# A helical minibinder against a Chloroflexota replication protein

The starting design is a 67-residue minibinder with two helices, and its second helix lies along the target, a replication protein from Chloroflexota, or possibly one domain of it.

Target sequence: MTQIIKTFTPGKEREQLSKAIVITIRNFMRQTEPDADTVDMVAFIILALREISDGIDQSVAAWEKRGYWVKADKYRLEWQWTGEFSSKLGLAFDALEWKTISTLLIEIMHRFGNLKVSDRHRMGKPWMGANLQYQKQRK

Starting design: QEERKKLKELRKEYKKAEKKYNKKLDEYEKEDEGDDYILYELLAFGTERIALLMEIKELEKKIEEEE

Co-folded model of the target and the binder:
């Protein structure tokens, strides 16, 4: 039997995506000079924030269907910035507005300030191929 | 003409950003762990440095294409 990879719970998936974003920003700032990875890094952050936001929307809908309105509202308020920042970063990326991109990346890091990610993590390069994926989704 | 003037200004900005980043990196490496403020500044200066390099690279390509 080959290894069967179980899907993460919504909360676990969100935690992994958040860590990958932090790792990607750390790699972005440490570059000696920009290359094709630089573009992939920004594209990855856009897509990862969008995926977090979509996951939040799904969780909120499930809780509202069960009548947990207070919990749903609290959760939405905690995470709604992810969709907003994905949109803003996408616009800046499409326009090649690199100073705006840097400001947004710094603000994203501030939002994840409580997240502990070791410098010796083993996530590799989560951003690989992200620009191609991003451009396909834009059509 | 004006693009070469802007390129010179961006290169001057980059030189300042590079100095800020390198100074903060040296401070970060000398500190014992746990000072989140120094790490936050290092990240800010580093992302600003890369952004300027990207702007320089794009302007250099634009100038090259016009020749």
């Amino acid at each position: 039997m080959t290894q069967i990879i179980k899907t993460f719970t919504p909360g676990k998936e969100r935690e992994q995506l958040s860590k990958a974003i932090v790792i990607t920003i750390r790699n972005f700032m440490r570059q000696t000079e920009p290359d094709a990875d630089t573009v992939d890094m920004v594209a990855f952050i856009i897509l990862a924030l969008r995926e977090i936001s979509d996951g939040i929307d799904q969780s909120v809908a499930a809780w509202e269907k069960r009548g947990y309105w207070v919990k749903a509202d609290k959760y939405r308020l905690e995470w709604q910035w992810t969709g907003e920042f994905s949109s803003k970063l996408g616009l800046a990326f499409d326009a090649l507005e690199w100073k705006t991109i840097s400001t947004l990346l710094i603000e994203i890091m501030h939002r994840f300030g409580n997240l502990k990610v070791s410098d010796r993590h083993r996530m590799g390069k989560p951003w690989m191929g992200a620009n191609l994926q991003y451009q396909k989704q834009r059509k | 003409q004006e693009e070469r003037k802007k390129l010179k200004e961006l290169r001057k900005e980059y030189k300042k950003a590079e100095k800020k980043y390198n100074k903060k990196l040296d401070e970060y490496e000398k500190e014992d762990e746990g000072d989140d403020y120094i790490l936050y500044e290092l990240l800010a200066f580093g992302t600003e440095r890369i952004a300027l390099l990207m702007e320089i690279k794009e302007l250099e390509k634009k100038i090259e294409e016009e020749e």

On that second helix, binder Leu42, Leu43, Ala44, Thr47 and Ile50 cover a hydrophobic patch that includes target Phe28, Met29, Ile106 and Met109. Binder Arg49 hydrogen-bonds to the backbone of target Met29 and Gln31. Further along, binder Ala51, Met54, Glu55 and Glu58 gather around target Trp98, and binder Leu53 rests on target Pro34. From the first helix, binder Glu13 makes a salt bridge with target Lys99.

All the structures and binding effects here come from a prediction model, not from laboratory measurement.

## The target loop from Gln31 to Pro34

The short version for R49T: predicted binding is far worse. Binder Arg49 donates hydrogen bonds to the target backbone where a helix runs out into a loop, and with threonine the model finds no reliable pose. Exposed carbonyls at a helix end make good partners for a guanidinium group, and threonine is probably too short to reach them. Arginine stays.

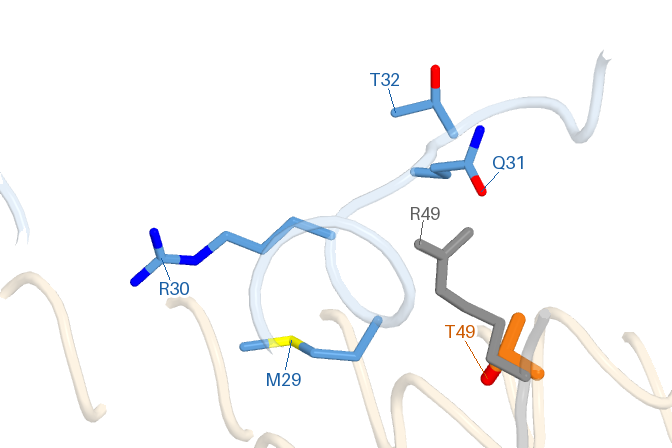
R49T beside target Met29, Arg30, Gln31 and Thr32, with the old side chain gray, the new one orange and the target's residues blue. Throughout, dashed lines are the polar contacts of just the one model drawn; the text counts only contacts that most of the models share.

Looking at L53A, the predicted call is better binding. Alanine packs against target Pro34 as leucine does, while binder Glu55 loses its packing on target Trp98. The smaller side chain may let the helix settle more comfortably against the loop, though the contacts do not establish that. This mutant becomes the best design so far.

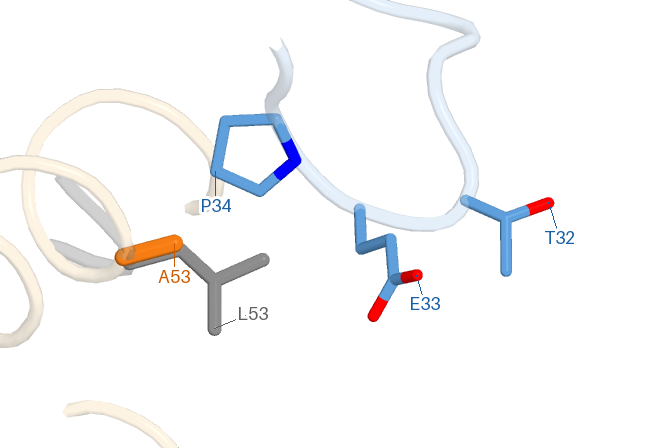
L53A beside target Thr32, Glu33 and Pro34.

For the R49Q mutant, modelled binding deteriorates sharply. In the best design so far, binder Arg49 bonds to the backbone of target Thr32 as well as Met29 and Gln31. Glutamine can donate hydrogen bonds too, but it is shorter and neutral, and the binder no longer finds a convincing placement. Polarity alone seems insufficient, and the change is dropped.

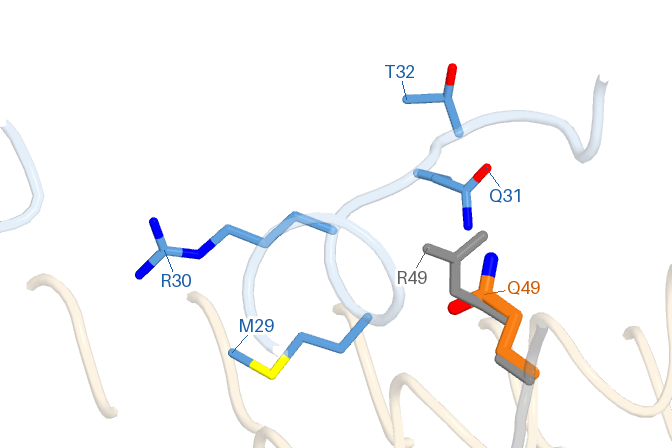
R49Q with target Met29, Arg30, Gln31 and Thr32.

In short, R49M is expected to bind far worse. Methionine offers much of arginine's length but cannot donate those backbone hydrogen bonds, and it only grazes target Gln31. I infer that the site needs both reach and a charged donor at the tip. Binder Arg49 is retained.

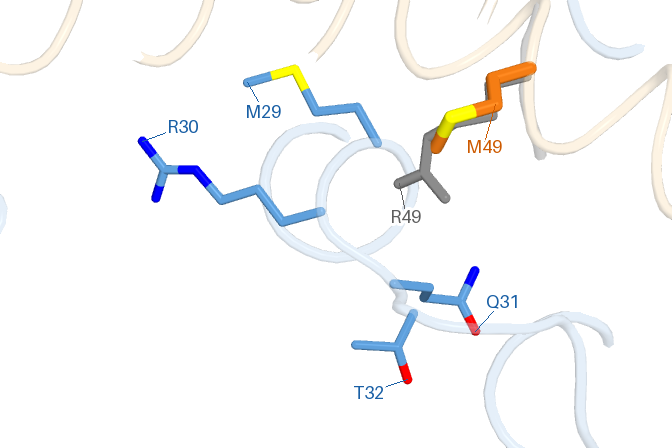
R49M next to target Met29, Arg30, Gln31 and Thr32.

## The Trp98 face and the Met29–Ile106 patch

With A51D, the predicted call is a large loss of binding. Binder Ala51 puts its methyl group against target Trp98, whereas the aspartate mutant has no dependable pose. Pressing a carboxylate into this spot would probably both crowd it and strip water from the charge. The change is not kept.

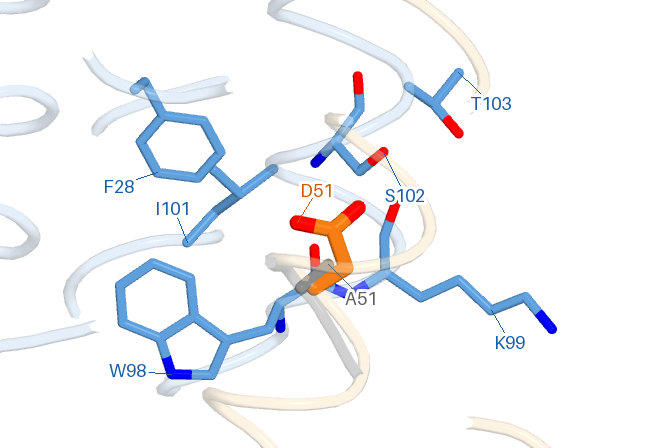
A51D laid onto the earlier design's pose, with target Phe28, Trp98, Lys99, Ile101, Ser102 and Thr103.

For the L43I mutant, predicted binding improves. Both side chains pack on target Met29 and Met109, and binder Glu48 now gains a contact with target Ile106. Branching closer to the backbone may fit the flexible methionines better or shift the helix a little. L43I joins L53A in the best design so far.

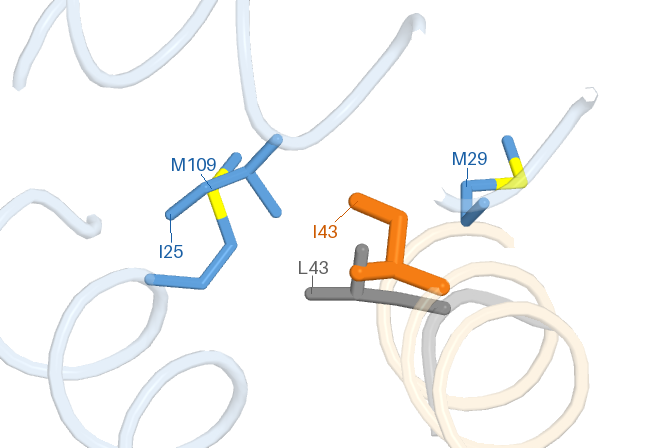
L43I with target Ile25, Met29 and Met109.

The short version for Y40F+E48I+A51G+E58I: better binding is predicted. Binder Phe40 keeps the tyrosine's contacts with target Ile106 and His110 and adds Met109. Binder Ile48 packs on target Ile106, replacing a charged side chain with a more natural hydrophobic partner. Binder Gly51 gives up alanine's packing and only brushes target Trp98 and Ser102, while binder Ile58, like the glutamate before it, hardly meets target Leu96 and Trp98.

Elsewhere, binder Glu13 regains its salt bridge with target Lys99, binder Leu52 packs on that lysine, and binder Thr47 gains a backbone hydrogen bond to target Ser102. This suggests a more closely seated helix, but no single change can be given the credit. All four are carried forward.

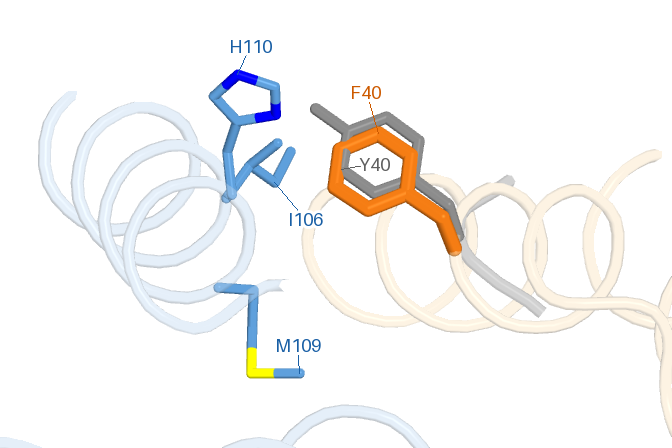
Y40F with target Ile106, Met109 and His110.

Turning to T47V, the model calls binding essentially unchanged. Valine has nearly threonine's shape and packs on the same target residues, Phe28, Ser102, Leu105 and Ile106. The backbone hydrogen bond to Ser102 survives, so the threonine hydroxyl appears dispensable. With nothing gained, binder Thr47 stays.

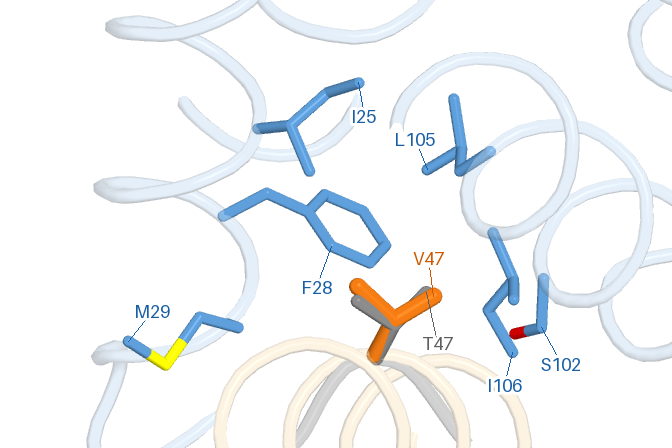
T47V among target Ile25, Phe28, Met29, Ser102, Leu105 and Ile106.

## Around Met29 and the edges of the interface

For R49Q, now made in the current background, predicted binding deteriorates. The bonds to the backbone of target Met29, Gln31 and Thr32 disappear, and glutamine holds no lasting contact. The penalty is smaller than before, perhaps because the rest of the interface now offers more support, but arginine is still preferred and remains.

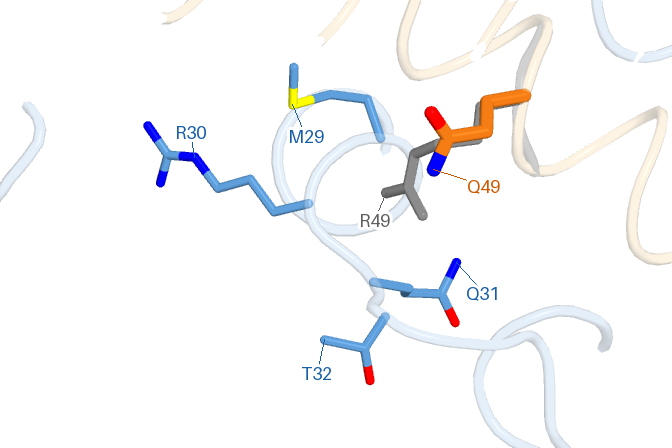
R49Q beside target Met29, Arg30, Gln31 and Thr32.

Briefly, Y21F makes no real difference to expected binding. On the binder's first helix, phenylalanine lies against target Met29 just as tyrosine does, which suggests that the hydroxyl contributes little. The best design so far keeps its tyrosine.

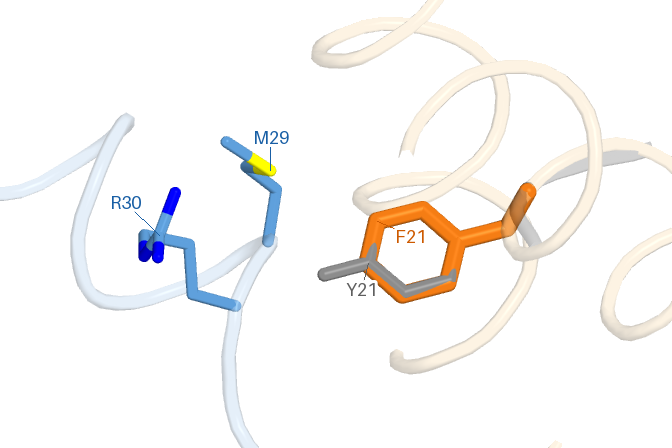
Y21F near target Met29 and Arg30.

Looking at Y28E, the predicted call is reduced binding. Binder Tyr28, also on the first helix, hydrogen-bonds to Asp119 in a target loop. Glutamate makes no persistent contact, plausibly because it loses the donor and brings a negative charge toward another carboxylate. A new backbone hydrogen bond from binder Gly51 to target Ser102 does not make up for it, and the change is dropped.

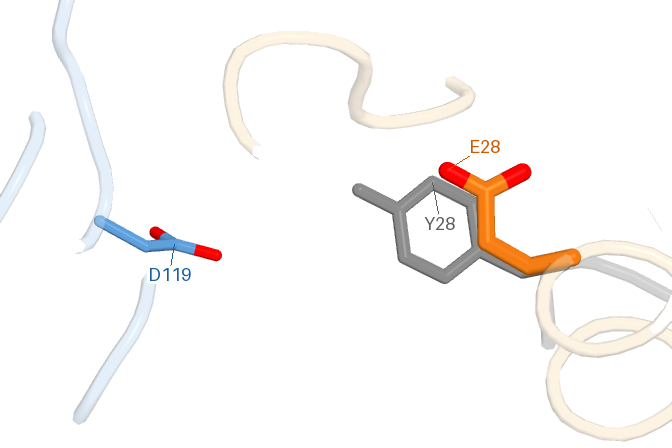
Y28E with target Asp119.

For the I43V mutant, modelled binding holds about level. Valine is one carbon smaller yet still packs on target Met29 and Met109. That fits a preference for a nonpolar side chain branched near the backbone, with some freedom in size. Binder Ile43 stays.

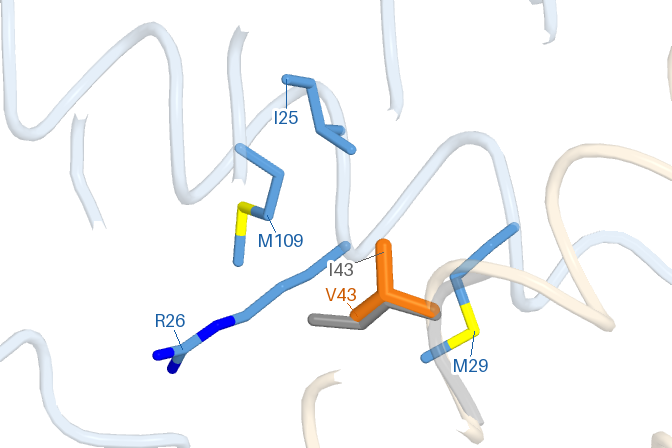
I43V with target Ile25, Arg26, Met29 and Met109.

## The Lys99 side and the central patch

The short version for L10Y: predicted binding is about the same. Binder Leu10 scarcely reaches target Lys99, while the longer tyrosine packs against it. An extra contact with a flexible lysine at the rim may simply be worth little, and the change is not adopted.

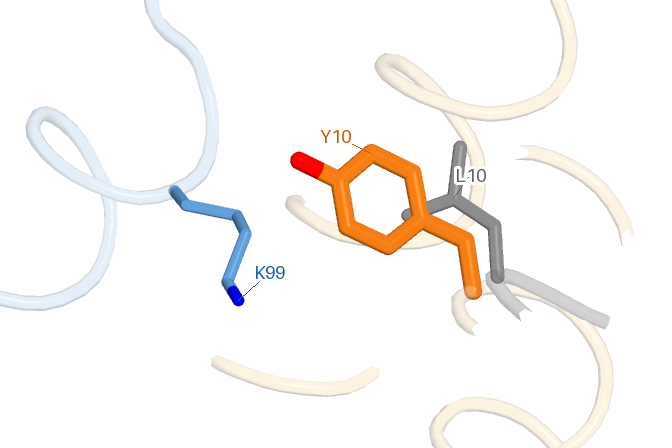
L10Y beside target Lys99.

With Y14K+I43T+G51Q+K57L, the predicted call is weaker binding. Binder Lys14 loses the tyrosine's faint touch on target Thr32. Binder Thr43 still packs on target Met29 and Met109, but brings a hydroxyl into that greasy spot. Binder Gln51 packs on target Trp98, Lys99 and Ser102 and hydrogen-bonds to the serine. Binder Leu57 cannot make lysine's hydrogen bond to the backbone of target Pro34, and only skims that residue.

Meanwhile, binder Glu13 and Leu52 lose their hold on target Lys99, and binder Thr47 loses its backbone bond to target Ser102. The bulkier glutamine might be propping the helix away despite its own new contacts, but the four effects cannot be separated. None of these changes is kept.

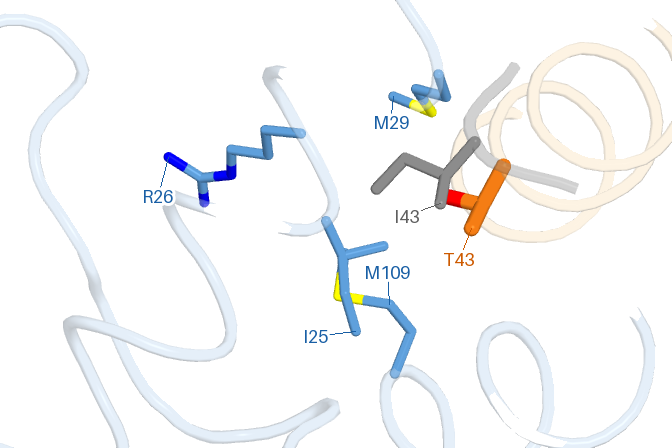
I43T with target Ile25, Arg26, Met29 and Met109.

For the Y21Q mutant, expected binding stays much as it is. The binder trades ring packing on target Met29 for a hydrogen bond to that residue's backbone. Taken with Y21F, this suggests a tolerant position where either kind of contact will serve. Tyrosine remains.

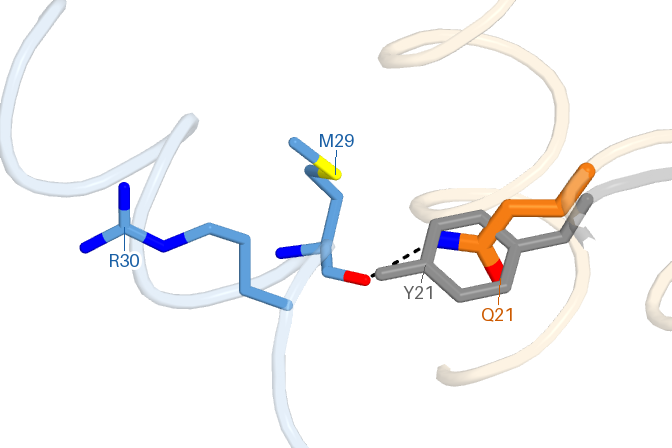
Y21Q near target Met29 and Arg30.

In short, E13Q leaves predicted binding about unchanged. The binder's salt bridge with target Lys99 becomes a neutral hydrogen bond to the same residue. The charge pairing apparently adds little, as is common where water competes for both partners. Binder Glu13 stays.

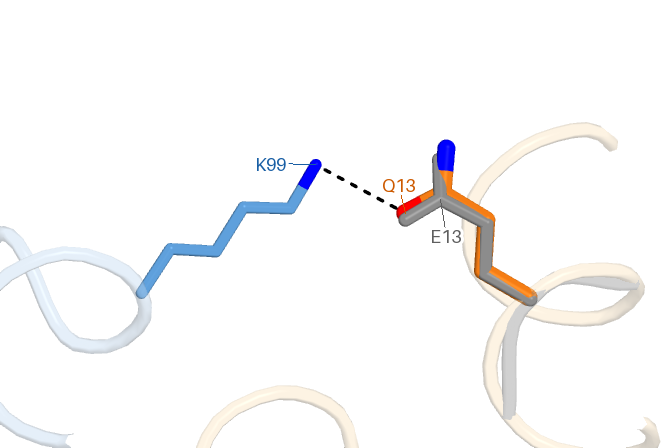
E13Q beside target Lys99.

Looking at Y21Q+K30E+L42I+T47V, the model predicts no appreciable change in binding. Binder Gln21 now makes only a glancing contact with target Met29, and binder position 30 has no stable target partner as either lysine or glutamate. Binder Ile42 packs on target Met29 as leucine does, and binder Val47 reproduces threonine's contacts, although binder Ile50 loses its packing on Met29. The neutral result agrees with Y21Q and T47V alone, but small opposing effects could be hidden. The set is not carried forward.

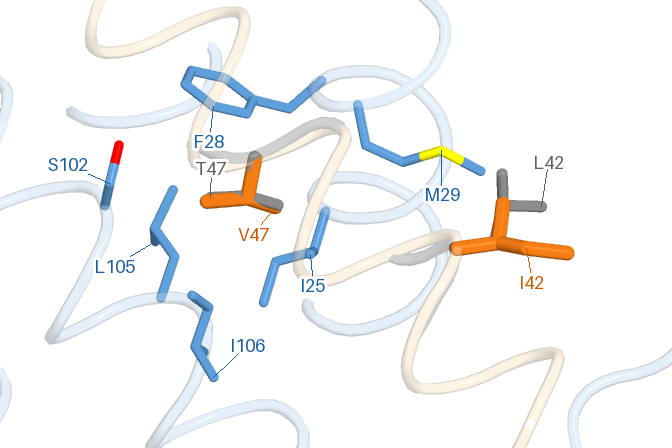
T47V and L42I with target Ile25, Phe28, Met29, Ser102, Leu105 and Ile106.

## The whole interface

The best design overall is Y40F+L43I+E48I+A51G+L53A+E58I. It is predicted to bind far better than the starting design, and its interface is modelled with confidence.

Final design: QEERKKLKELRKEYKKAEKKYNKKLDEYEKEDEGDDYILFELIAFGTIRIGLAMEIKILEKKIEEEE

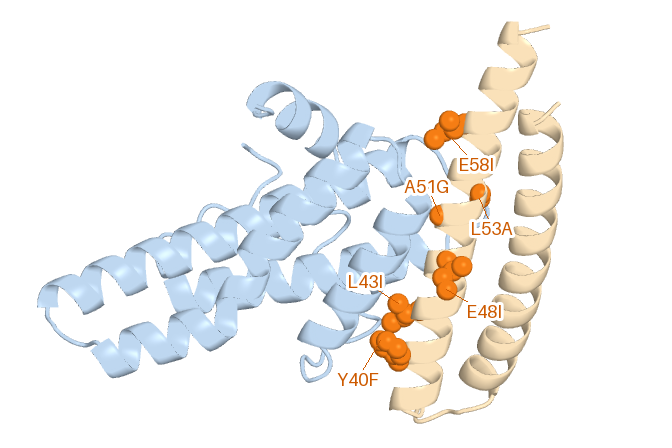
The whole final complex, with the target pale blue, the binder pale orange and the side chains that differ from the start as orange spheres.

For this target, the predictions favor a helix with a largely nonpolar face, anchored by polar side chains that reach the target's backbone. The clearest requirement is arginine at binder position 49, facing the backbone of target Met29, Gln31 and Thr32. Threonine, glutamine and methionine all fall short there. Binder Tyr28, bonded to target Asp119, is also worth keeping, and an acid in its place is disfavored. Binder Lys57 reaches the backbone of target Pro34 and binder Asp36 pairs with target Lys116, though neither is tested alone.

Over target Phe28, Met29, Ile106 and Met109, the predictions favor isoleucine or valine at binder position 43, and accept threonine or valine at 47. Binder Phe40, Leu42, Ala44, Ile48 and Ile50 complete that surface, and binder Met54 spans target Pro34, Thr38 and Trp98, but their individual contributions are unresolved.

Small side chains seem to suit the close approaches: alanine at binder position 53 against target Pro34, and glycine or alanine at 51 near target Trp98. Aspartate at 51 is to be avoided, and glutamine there is suspect. Binder positions 10, 13 and 21 accept the alternatives tried, and adding or exchanging contacts at these edge sites brings no predicted gain.